# Supplementary Note: Nanobody Recognition of a Helix-and-Loop Site on a Streptomyces HNH Endonuclease Motif Protein

## The site and the starting nanobody

The site poses a mixed chemical problem. Acidic side chains on a helix sit close to a nonpolar patch that runs into a neighbouring loop, so a binder must satisfy negative charge and cover greasy surface within a small area. The target was an HNH endonuclease signature motif containing protein from Streptomyces, possibly a single domain of it. Every structure and binding outcome described here was computed, and none was measured in a laboratory.

Target sequence: MILARRARKRVEIGISLREDLWALGQPQPRCYLCGFLFGPQARDKFLRESTARPPVSKLVDFTRPRGQLPAQLCIEVDHVIPVAEGGQTIIDNLRLACGWCNSTKNRYTNIYDATPWSGGIFQHPALGPVTRPQPLWVLRTVATRRRCEHPDGCSSKIEDSELFAGPRNPKGALTPVNLAVYCETHDPWHLDRWIGPKRLAASSTA

Starting nanobody sequence: EVQLVESGGGVVQPGGSLRLSCVASRIKKKKTPLAWYRQTPGNQRDWLATIGRTGVTGYADSVKGRFTVSRDNAKNTVYLQMNSLRPEDTALYYCRDFNRDYWGQGTLVTVSS

Backbone model:
């Protein structure tokens, strides 16, 4: 049974609350779902000092292509306990999320939206043909594990680092069983993770 | 341009108390969110406490229960009350306008016998 959800008017997040969320996002404001460090243009837009969005990125993570659209680089306010589940619009229940994570989370909030991802085959210059992982798998893996899982040990965590989903087995499919979480230093793909957005779009064949 | 001036640092014995002040000038809006940081030589600045525009406060685990941040809006001044001081609290203390990334010059706190 699909529950018909009544659309609730979203509560306006006023400037004072935005300023407090930014200031309380210590030691540096990051996306609470992936650790992405927000830039000054995103800050200025969020704090209503500017209307300009961050420009599109020259390079994007091919598994999480934040920066193909300016909105993906913007700051969104997210309820830890959703409003639909009785969550209040108070500081303790609010977090900052990047637009990519926020959009991905919202797209997959209904359990009946389990339509298979068809992101196409990407012809990666170093890795060869790759079926990109479903965005929800990337989001959930990083957001739930919250720390670098390098086997030699690592203290990097979501509060102080951007974290990345990558393969446990480099030859395995990018499914949840083969995904682990890495900081930038321990990312098994290193520079190969970062692809021009046009190359990513041009390589889609599905 | 926002200017931030810290004061109130000094020498104090372990277990003692000290109150630091941060005076903000040239601000566009009163109640600007401000944060306290500290730095020891050779290390990065560590966040300690924040007071927001609405009066909401946040503290690092290392100082929770010992340090209290407060504001006097009439004076555009934020205070850091430091109690039960320990030798490891010895540092240069800064205030920061985190929303605009401005720093003060710092005030030195030394905790020693």
């Amino acid at each position: 049974m699909i529950l018909a959800r009544r659309a609730r008017k979203r509560v306006e997040i006023g400037i004072s609350l935005r300023e407090d969320l930014w200031a309380l996002g210590q030691p540096q404001p990051r996306c609470y779902l992936c650790g992405f460090l927000f830039g000054p243009q995103a800050r200025d837009k969020f704090l209503r000092e500017s209307t300009a969005r961050p420009p599109v990125s020259k390079l994007v993570d091919f598994t999480r292509p934040r920066g193909q659209l300016p909105a993906q680089l913007c700051i969104e306010v997210d309820h830890v306990i959703p409003v639909a589940e009785g969550g209040q619009t108070i500081i303790d229940n609010l977090r900052l999320a990047c637009g990519w994570c926020n959009s991905t989370k919202n797209r997959y909030t209904n359990i009946y939206d389990a339509t298979p991802w068809s992101g196409g085959i990407f012809q990666h210059p170093a890795l060869g043909p790759v079926t990109r992982p479903q965005p929800l798998w990337v989001l959930r893996t990083v957001a739930t594990r919250r720390r670098c899982e390098h086997p030699d040990g690592c203290s990097s965590k979501i509060e102080d680092s951007e974290l990345f989903a990558g393969p446990r087995n480099p030859k395995g499919a990018l499914t949840p069983v083969n995904l682990a979480v890495y900081c930038e230093t321990h990312d098994p793909w290193h520079l190969d993770r970062w692809i021009g957005p046009k190359r990513l779009a041009a390589s889609s064949t599905a | 341009e926002v200017q931030l001036v810290e004061s109130g640092g000094g020498v104090v014995q372990p277990g003692g108390s000290l109150r630091l002040s941060c005076v903000a000038s040239r601000i566009k809006k009163k109640k600007t969110p401000l944060a306290w940081y500290r730095q020891t030589p050779g290390n990065q600045r560590d966040w300690l406490a924040t007071i927001g525009r609405t009066g909401v406060t946040g503290y690092a685990d290392s100082v929770k229960g010992r340090f209290t941040v407060s504001r006097d809006n009439a004076k555009n001044t934020v205070y850091l009350q430091m109690n039960s001081l320990r030798p490891e609290d010895t540092a240069l203390y800064y205030c920061r306008d985190f929303n605009r990334d401005y720093w003060g010059q710092g005030t030195l706190v030394t905790v020693s016998s």

Residues are numbered sequentially along each chain, not by an antibody scheme. On the target, E19 and D20 supplied the helix's acidic face, W22, A23 and L24 its nonpolar stretch, and Q26 and P27 the adjoining loop; L47, E49 and I91 lay around them. In the starting model, binder F98 (CDR3) packed against W22, Q26 and P29, while T50 and V56 (CDR2) covered L24. Binder R53 (CDR2) paired with E19, and R100 (CDR3) with E49. This nanobody was the first baseline.

## CDR2 and CDR3 across the helix and loop

Round 1 combined T54N in CDR2 with F98Y in CDR3. The pair was predicted to render the binder far less sticky toward the target, and the baseline stayed. T54 had hydrogen-bonded to D20 through both backbone and side chain, and F98 had rested on W22, Q26 and P29. The variant could not be placed with confidence, so its own contacts are unknown. The hydroxyl that tyrosine adds may have suited this largely nonpolar contact poorly.

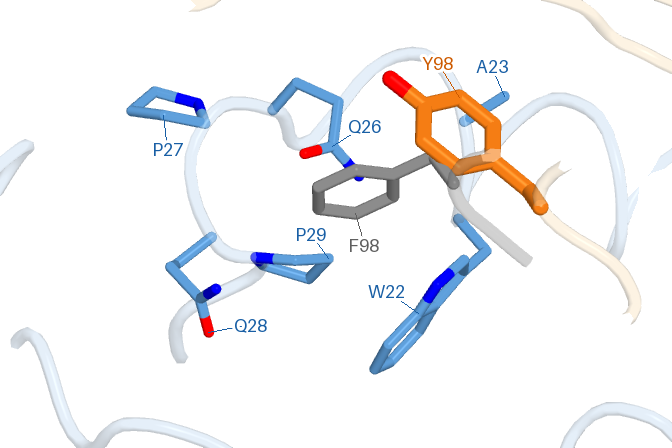
The F98Y replacement near target residues W22, Q26 and P29, with the old side chain in gray, the new one in orange and the target in blue. Each close-up shows one of several predicted models, with close polar atoms joined by dashes; the description keeps to bonds found in a majority of the models.

Round 2 combined T54K in CDR2 with N99Q in CDR3. Predicted verdict: a badly impaired binder, so the baseline was kept. T54 had bonded to D20, and N99 had packed on L47. No trustworthy placement emerged for either new side chain. A lysine near D20 might have been expected to help, so the known contacts do not explain the result.

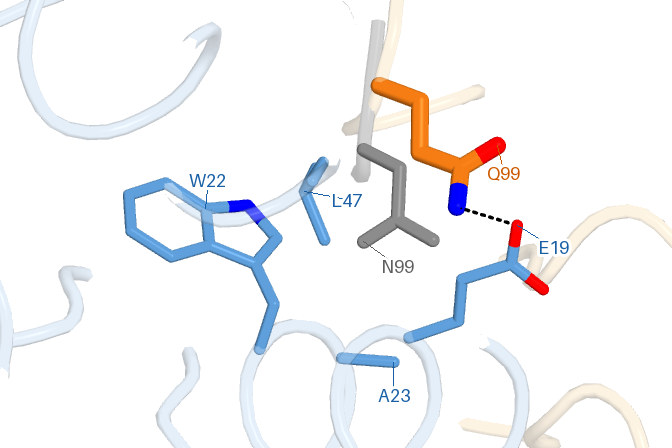
The N99Q replacement near target residues E19 and L47.

Round 3 combined T50K and T57E in CDR2 with N99I and R100N in CDR3. With all four in the sequence, affinity was predicted to be much lower, and the baseline did not change. T50 had packed on A23 and L24, T57 had only grazed L24, N99 had packed on L47, and R100 had formed a salt bridge with E49. The model gave no dependable view of the replacements. Asparagine carries no charge to pair with E49, which may have contributed.

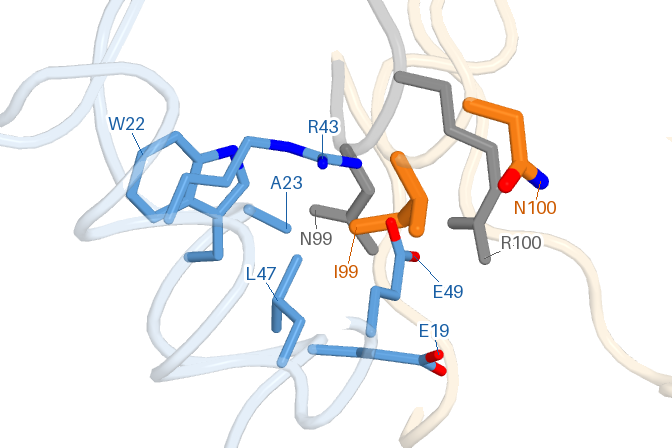
The N99I and R100N replacements near target residues L47 and E49.

## Glycine 52, its neighbours and CDR3

Round 4 combined G52R in CDR2 with R96L, N99I and D101I in CDR3. Introduced together, they were predicted to impair binding severely, leaving the baseline in place. N99 had packed on L47, whereas G52, R96 and D101 had made only marginal contact with D20, P27 and R43. The variant's pose was too uncertain to read. Glycine to arginine is a very large increase in size, a possible source of trouble beside the helix.

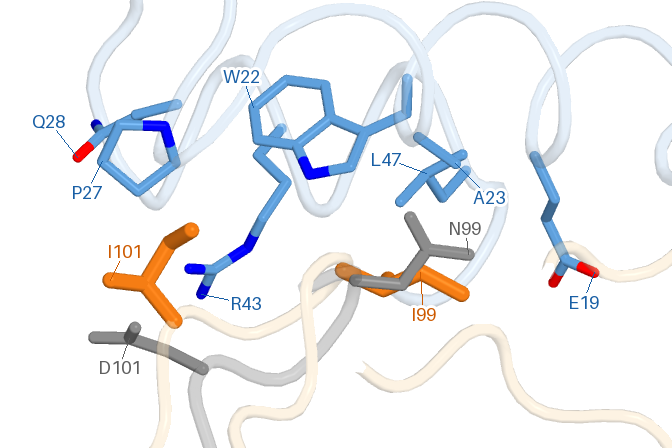
The N99I and D101I replacements near target residues R43 and L47.

Round 5 combined T50L, G52R and T57M in CDR2 with F98I in CDR3. On the predictions, I'd call this set a clear loser for binding the target; the baseline stood. T50 had packed on A23 and L24, and F98 on W22, Q26 and P29, while G52 and T57 had sat at the margins near D20 and L24. The new contacts could not be resolved. Isoleucine is nonpolar but lacks an aromatic ring to set against W22, a plausible part of the loss.

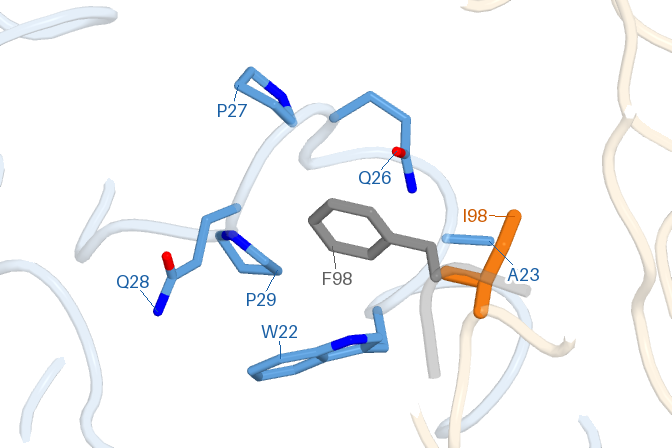
The F98I replacement near target residues W22, Q26 and P29.

Round 6 combined P33K in CDR1, G52A in CDR2, and F98W and N99L in CDR3. On this prediction, the four together would make binding much weaker, so the baseline was retained. P33 had packed on E19 and A23, G52 had lain at the edge of D20, F98 had covered W22, Q26 and P29, and N99 had touched L47. No settled arrangement was found for the variant. Tryptophan keeps the aromatic character of F98 but is bulkier, and may not have fitted the same space.

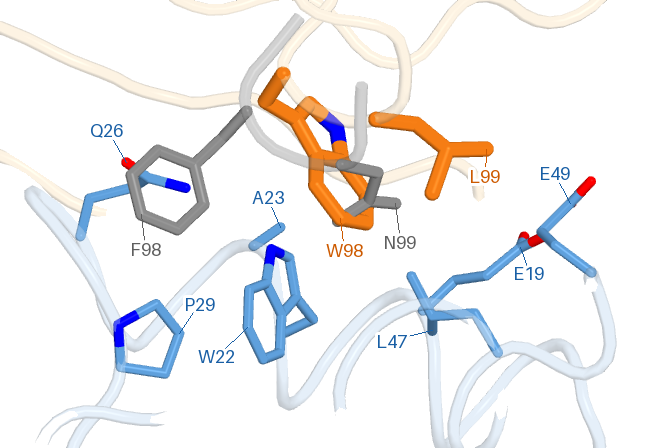
The F98W and N99L replacements near target residues W22, Q26 and L47.

Round 7 combined G52R and R53L, adjacent in CDR2. The binder was predicted to become far less sticky toward the target, and the baseline remained. R53 had packed on S16, formed a salt bridge with E19 and hydrogen-bonded to D20 through its backbone; G52 had sat near D20. The variant's contacts were left undetermined. Leucine has no polar group to offer this polar, acidic stretch, a likely handicap, though G52R changed at the same time.

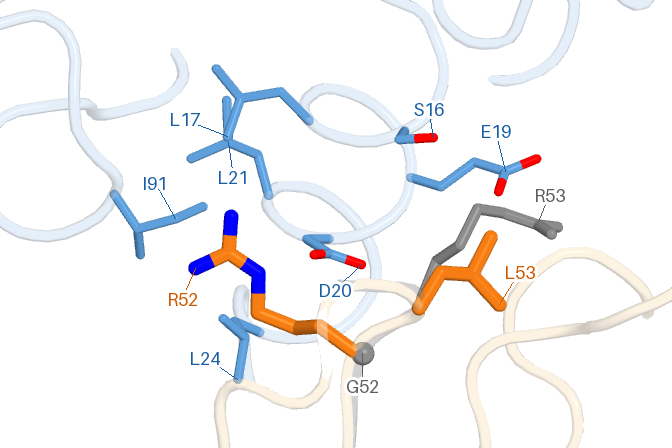
The G52R and R53L replacements, laid onto the earlier design's pose, near target residues S16, E19 and D20.

Round 8 combined G52R in CDR2 with F98V in CDR3. Predicted verdict: a severely impaired binder, with no change to the baseline. G52 had lain close to D20, and F98 had packed on W22, Q26 and P29. Again the model could not settle the complex. Valine is smaller than phenylalanine and not aromatic, so it probably covered W22 less well, but the share owed to G52R cannot be separated.

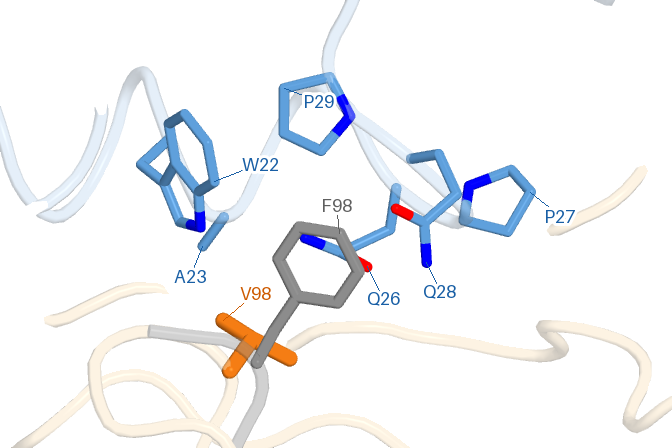
The F98V replacement near target residues W22, Q26 and P29.

## All three loops around E19 and L24

Round 9 combined K31G and P33A in CDR1, G58K in CDR2 and N99R in CDR3. With these in the sequence, affinity was predicted to be higher, and the variant became the new baseline. K31 had made no steady contact, and G31 came only to the edge of E19. P33 had packed on E19 and A23; A33 touched them lightly. G58 had been marginal, but the K58 side chain hydrogen-bonded to the backbone of L24 and Q26 and packed on L24. N99 had packed on L47, whereas R99 formed salt bridges with E19 and E49. Added positive charge facing two acids is a reasonable partial explanation, though no replacement was tested alone.

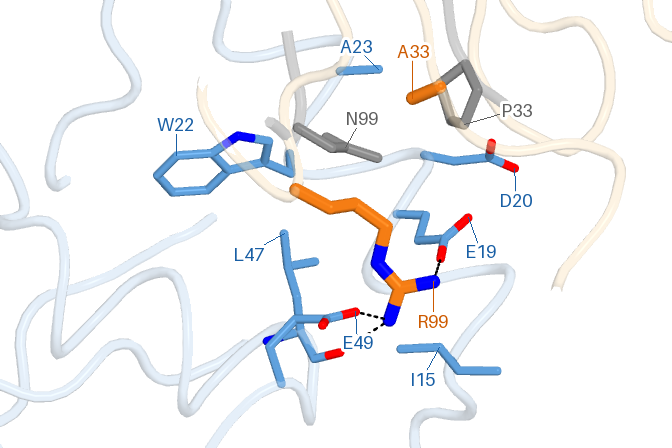
The P33A and N99R replacements near target residues E19, A23, L47 and E49.

Round 10 combined G31E in CDR1 with T50S, T57I and K58E in CDR2. Introduced into the new baseline, they were predicted to impair binding greatly, and that baseline was kept. K58 had bonded to the backbone of L24 and Q26, T50 had packed on A23 and Q26, and G31 and T57 had been peripheral to E19 and L24. The variant gave no reliable interface. An acid at position 31 would probably have been repelled by nearby E19.

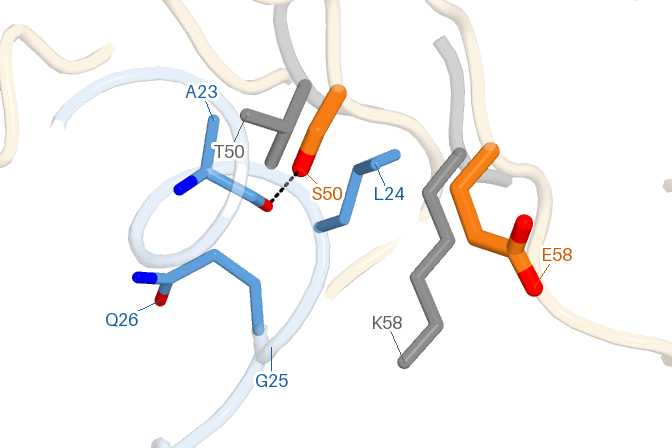
The T50S and K58E replacements near target residues A23, L24 and Q26.

## The far end of CDR3

Round 11 combined R100Q and D101L. On the predictions, I'd call the pair neutral for binding the target, and the baseline was not replaced. R100 had formed a salt bridge with E49, and D101 had lain near R43; neither Q100 nor L101 kept a steady contact. Binder R96 also no longer sat close to the like-charged R43. Relief of that repulsion may have offset the lost salt bridge.

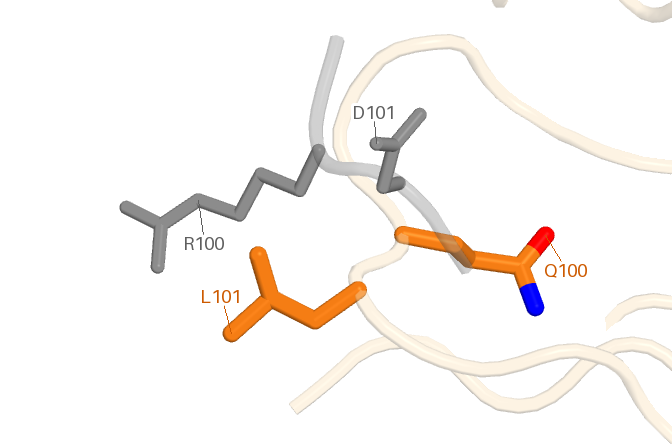
The R100Q and D101L replacements, with the old binder laid onto the new pose and no target residue close enough to be drawn.

## CDR2 opposite S16, E19 and D20

Round 12 combined R53E and V56K. On this prediction, the two would make binding much weaker, so the baseline held. R53 had paired with E19; E53 instead placed a like charge near it, while hydrogen-bonding to S16 and keeping the backbone bond to D20. V56 had packed on D20 and L24; K56 packed on L24 and I91 and gained a salt bridge with D92. Repulsion between E53 and E19 probably outweighed those gains.

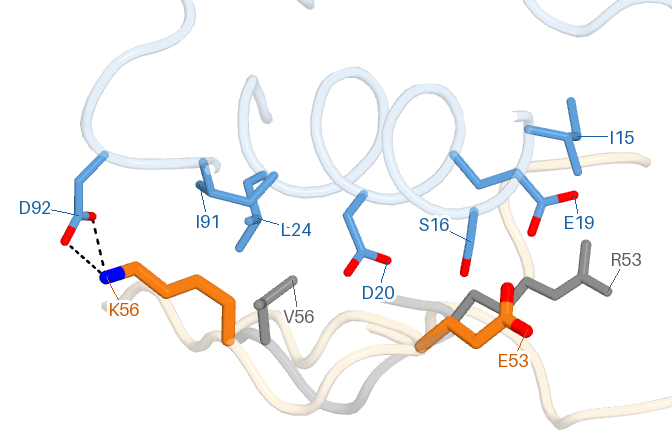
The R53E and V56K replacements near target residues S16, E19, I91 and D92.

Round 13 combined G52A and R53S. The binder was predicted to become far stickier toward the target, and the variant became the new baseline. G52 had only skirted D20 and A23, whereas A52 packed on D20 and L24. S53 gave up the salt bridge with E19, but its side chain hydrogen-bonded to S16 and D20 while its backbone kept its bond to D20. Elsewhere, Y37 bonded to Q26, and the T50 side chain bonded to the backbone of A23; T54 lost its contacts with D20. Small side chains may have suited this stretch, but the contacts do not show which replacement mattered more.

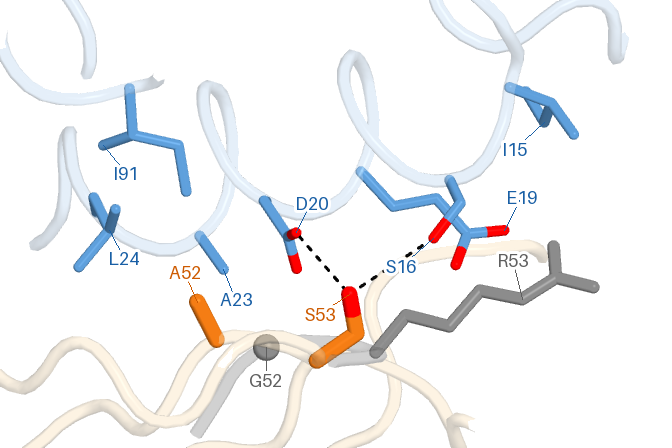
The G52A and R53S replacements near target residues S16, E19, D20 and L24.

## CDR3 and CDR1 against the helix

Round 14 combined T54R in CDR2 with F98M, R99N and R100H in CDR3. Predicted verdict: a badly impaired binder, and the baseline was unchanged. R54 gained a salt bridge with D20 and a hydrogen bond to S16, where T54 had packed on I91. M98 kept A23 and Q26 but lost W22. N99 bonded to the backbone of E19 without the salt bridge R99 had made, and H100 hydrogen-bonded to E49, which R100 had reached through its backbone. T50 also lost its bond to A23. Loss of the charge pair with E19 may have weighed heavily.

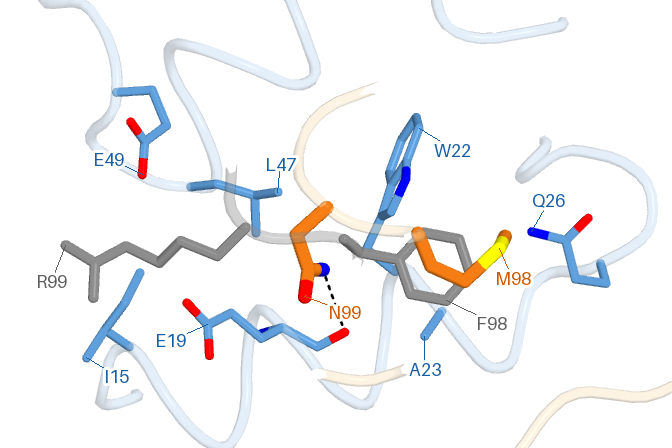
The F98M and R99N replacements near target residues E19, W22, A23 and Q26.

Round 15 combined A33Y in CDR1 with V56W in CDR2. With both in the sequence, affinity was predicted to be much lower, and the baseline was kept. A33 had packed on D20, and V56 on L24 and I91. The variant's pose could not be trusted. Both replacements were far bulkier than the residues they displaced, which may have left too little room against the target.

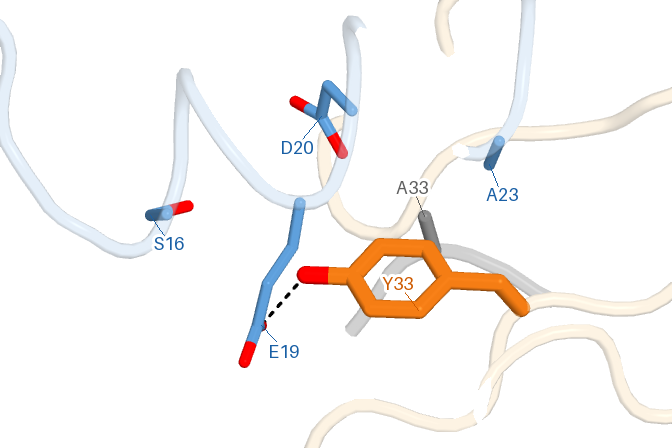
The A33Y replacement near target residues E19, D20 and A23.

## The final design

The overall best was the round 13 variant, predicted to bind far better than the starting nanobody. It carried K31G, P33A, G52A, R53S, G58K and N99R, and its modelled interface was confident.

Final nanobody sequence: EVQLVESGGGVVQPGGSLRLSCVASRIKKKGTALAWYRQTPGNQRDWLATIASTGVTKYADSVKGRFTVSRDNAKNTVYLQMNSLRPEDTALYYCRDFRRDYWGQGTLVTVSS

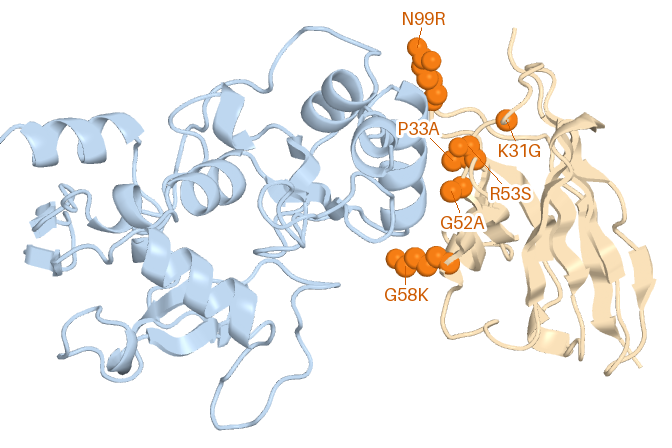
The whole final complex, with the target in pale blue, the binder in pale orange and the side chains that differ from the start as orange spheres.

## What this target wants from a binder

The predictions favored a binder that set positive charge against E19, kept an aromatic ring over W22, and fitted small side chains beside D20. In the final model, R99 and R26 both paired with E19. At position 99, arginine appeared in the improved round 9 design, while glutamine, isoleucine, leucine and a return to asparagine all appeared in rounds that fared far worse, always with other changes.

F98 was best left alone: tyrosine, tryptophan, isoleucine, valine and methionine each came with a large predicted loss, though never by themselves. At 58, lysine reached the backbone of L24 and Q26, and the round that swapped it for glutamate failed badly on prediction.

Small residues looked favorable at 33, 52 and 53. Arginine at 52 appeared in four rounds, all much worse. Alanine there appeared in one poor round and in the best design, so its effect depended on its companions or was masked by them. At 53, serine's polar contacts accompanied the largest predicted gain, while leucine and glutamate accompanied losses.

T50, T54 and V56 are sensible positions to preserve, since every round that altered them was predicted to be far worse. Position 100 looked more tolerant: its salt bridge with E49 could be lost alongside D101L with little predicted change.

The clearest thing to avoid is added negative charge facing E19 and D20. Every round that introduced an acidic residue was predicted to be far worse, although none tested that residue alone. New salt bridges were no guarantee either, as those formed by K56 and R54 came in designs predicted to bind much more weakly.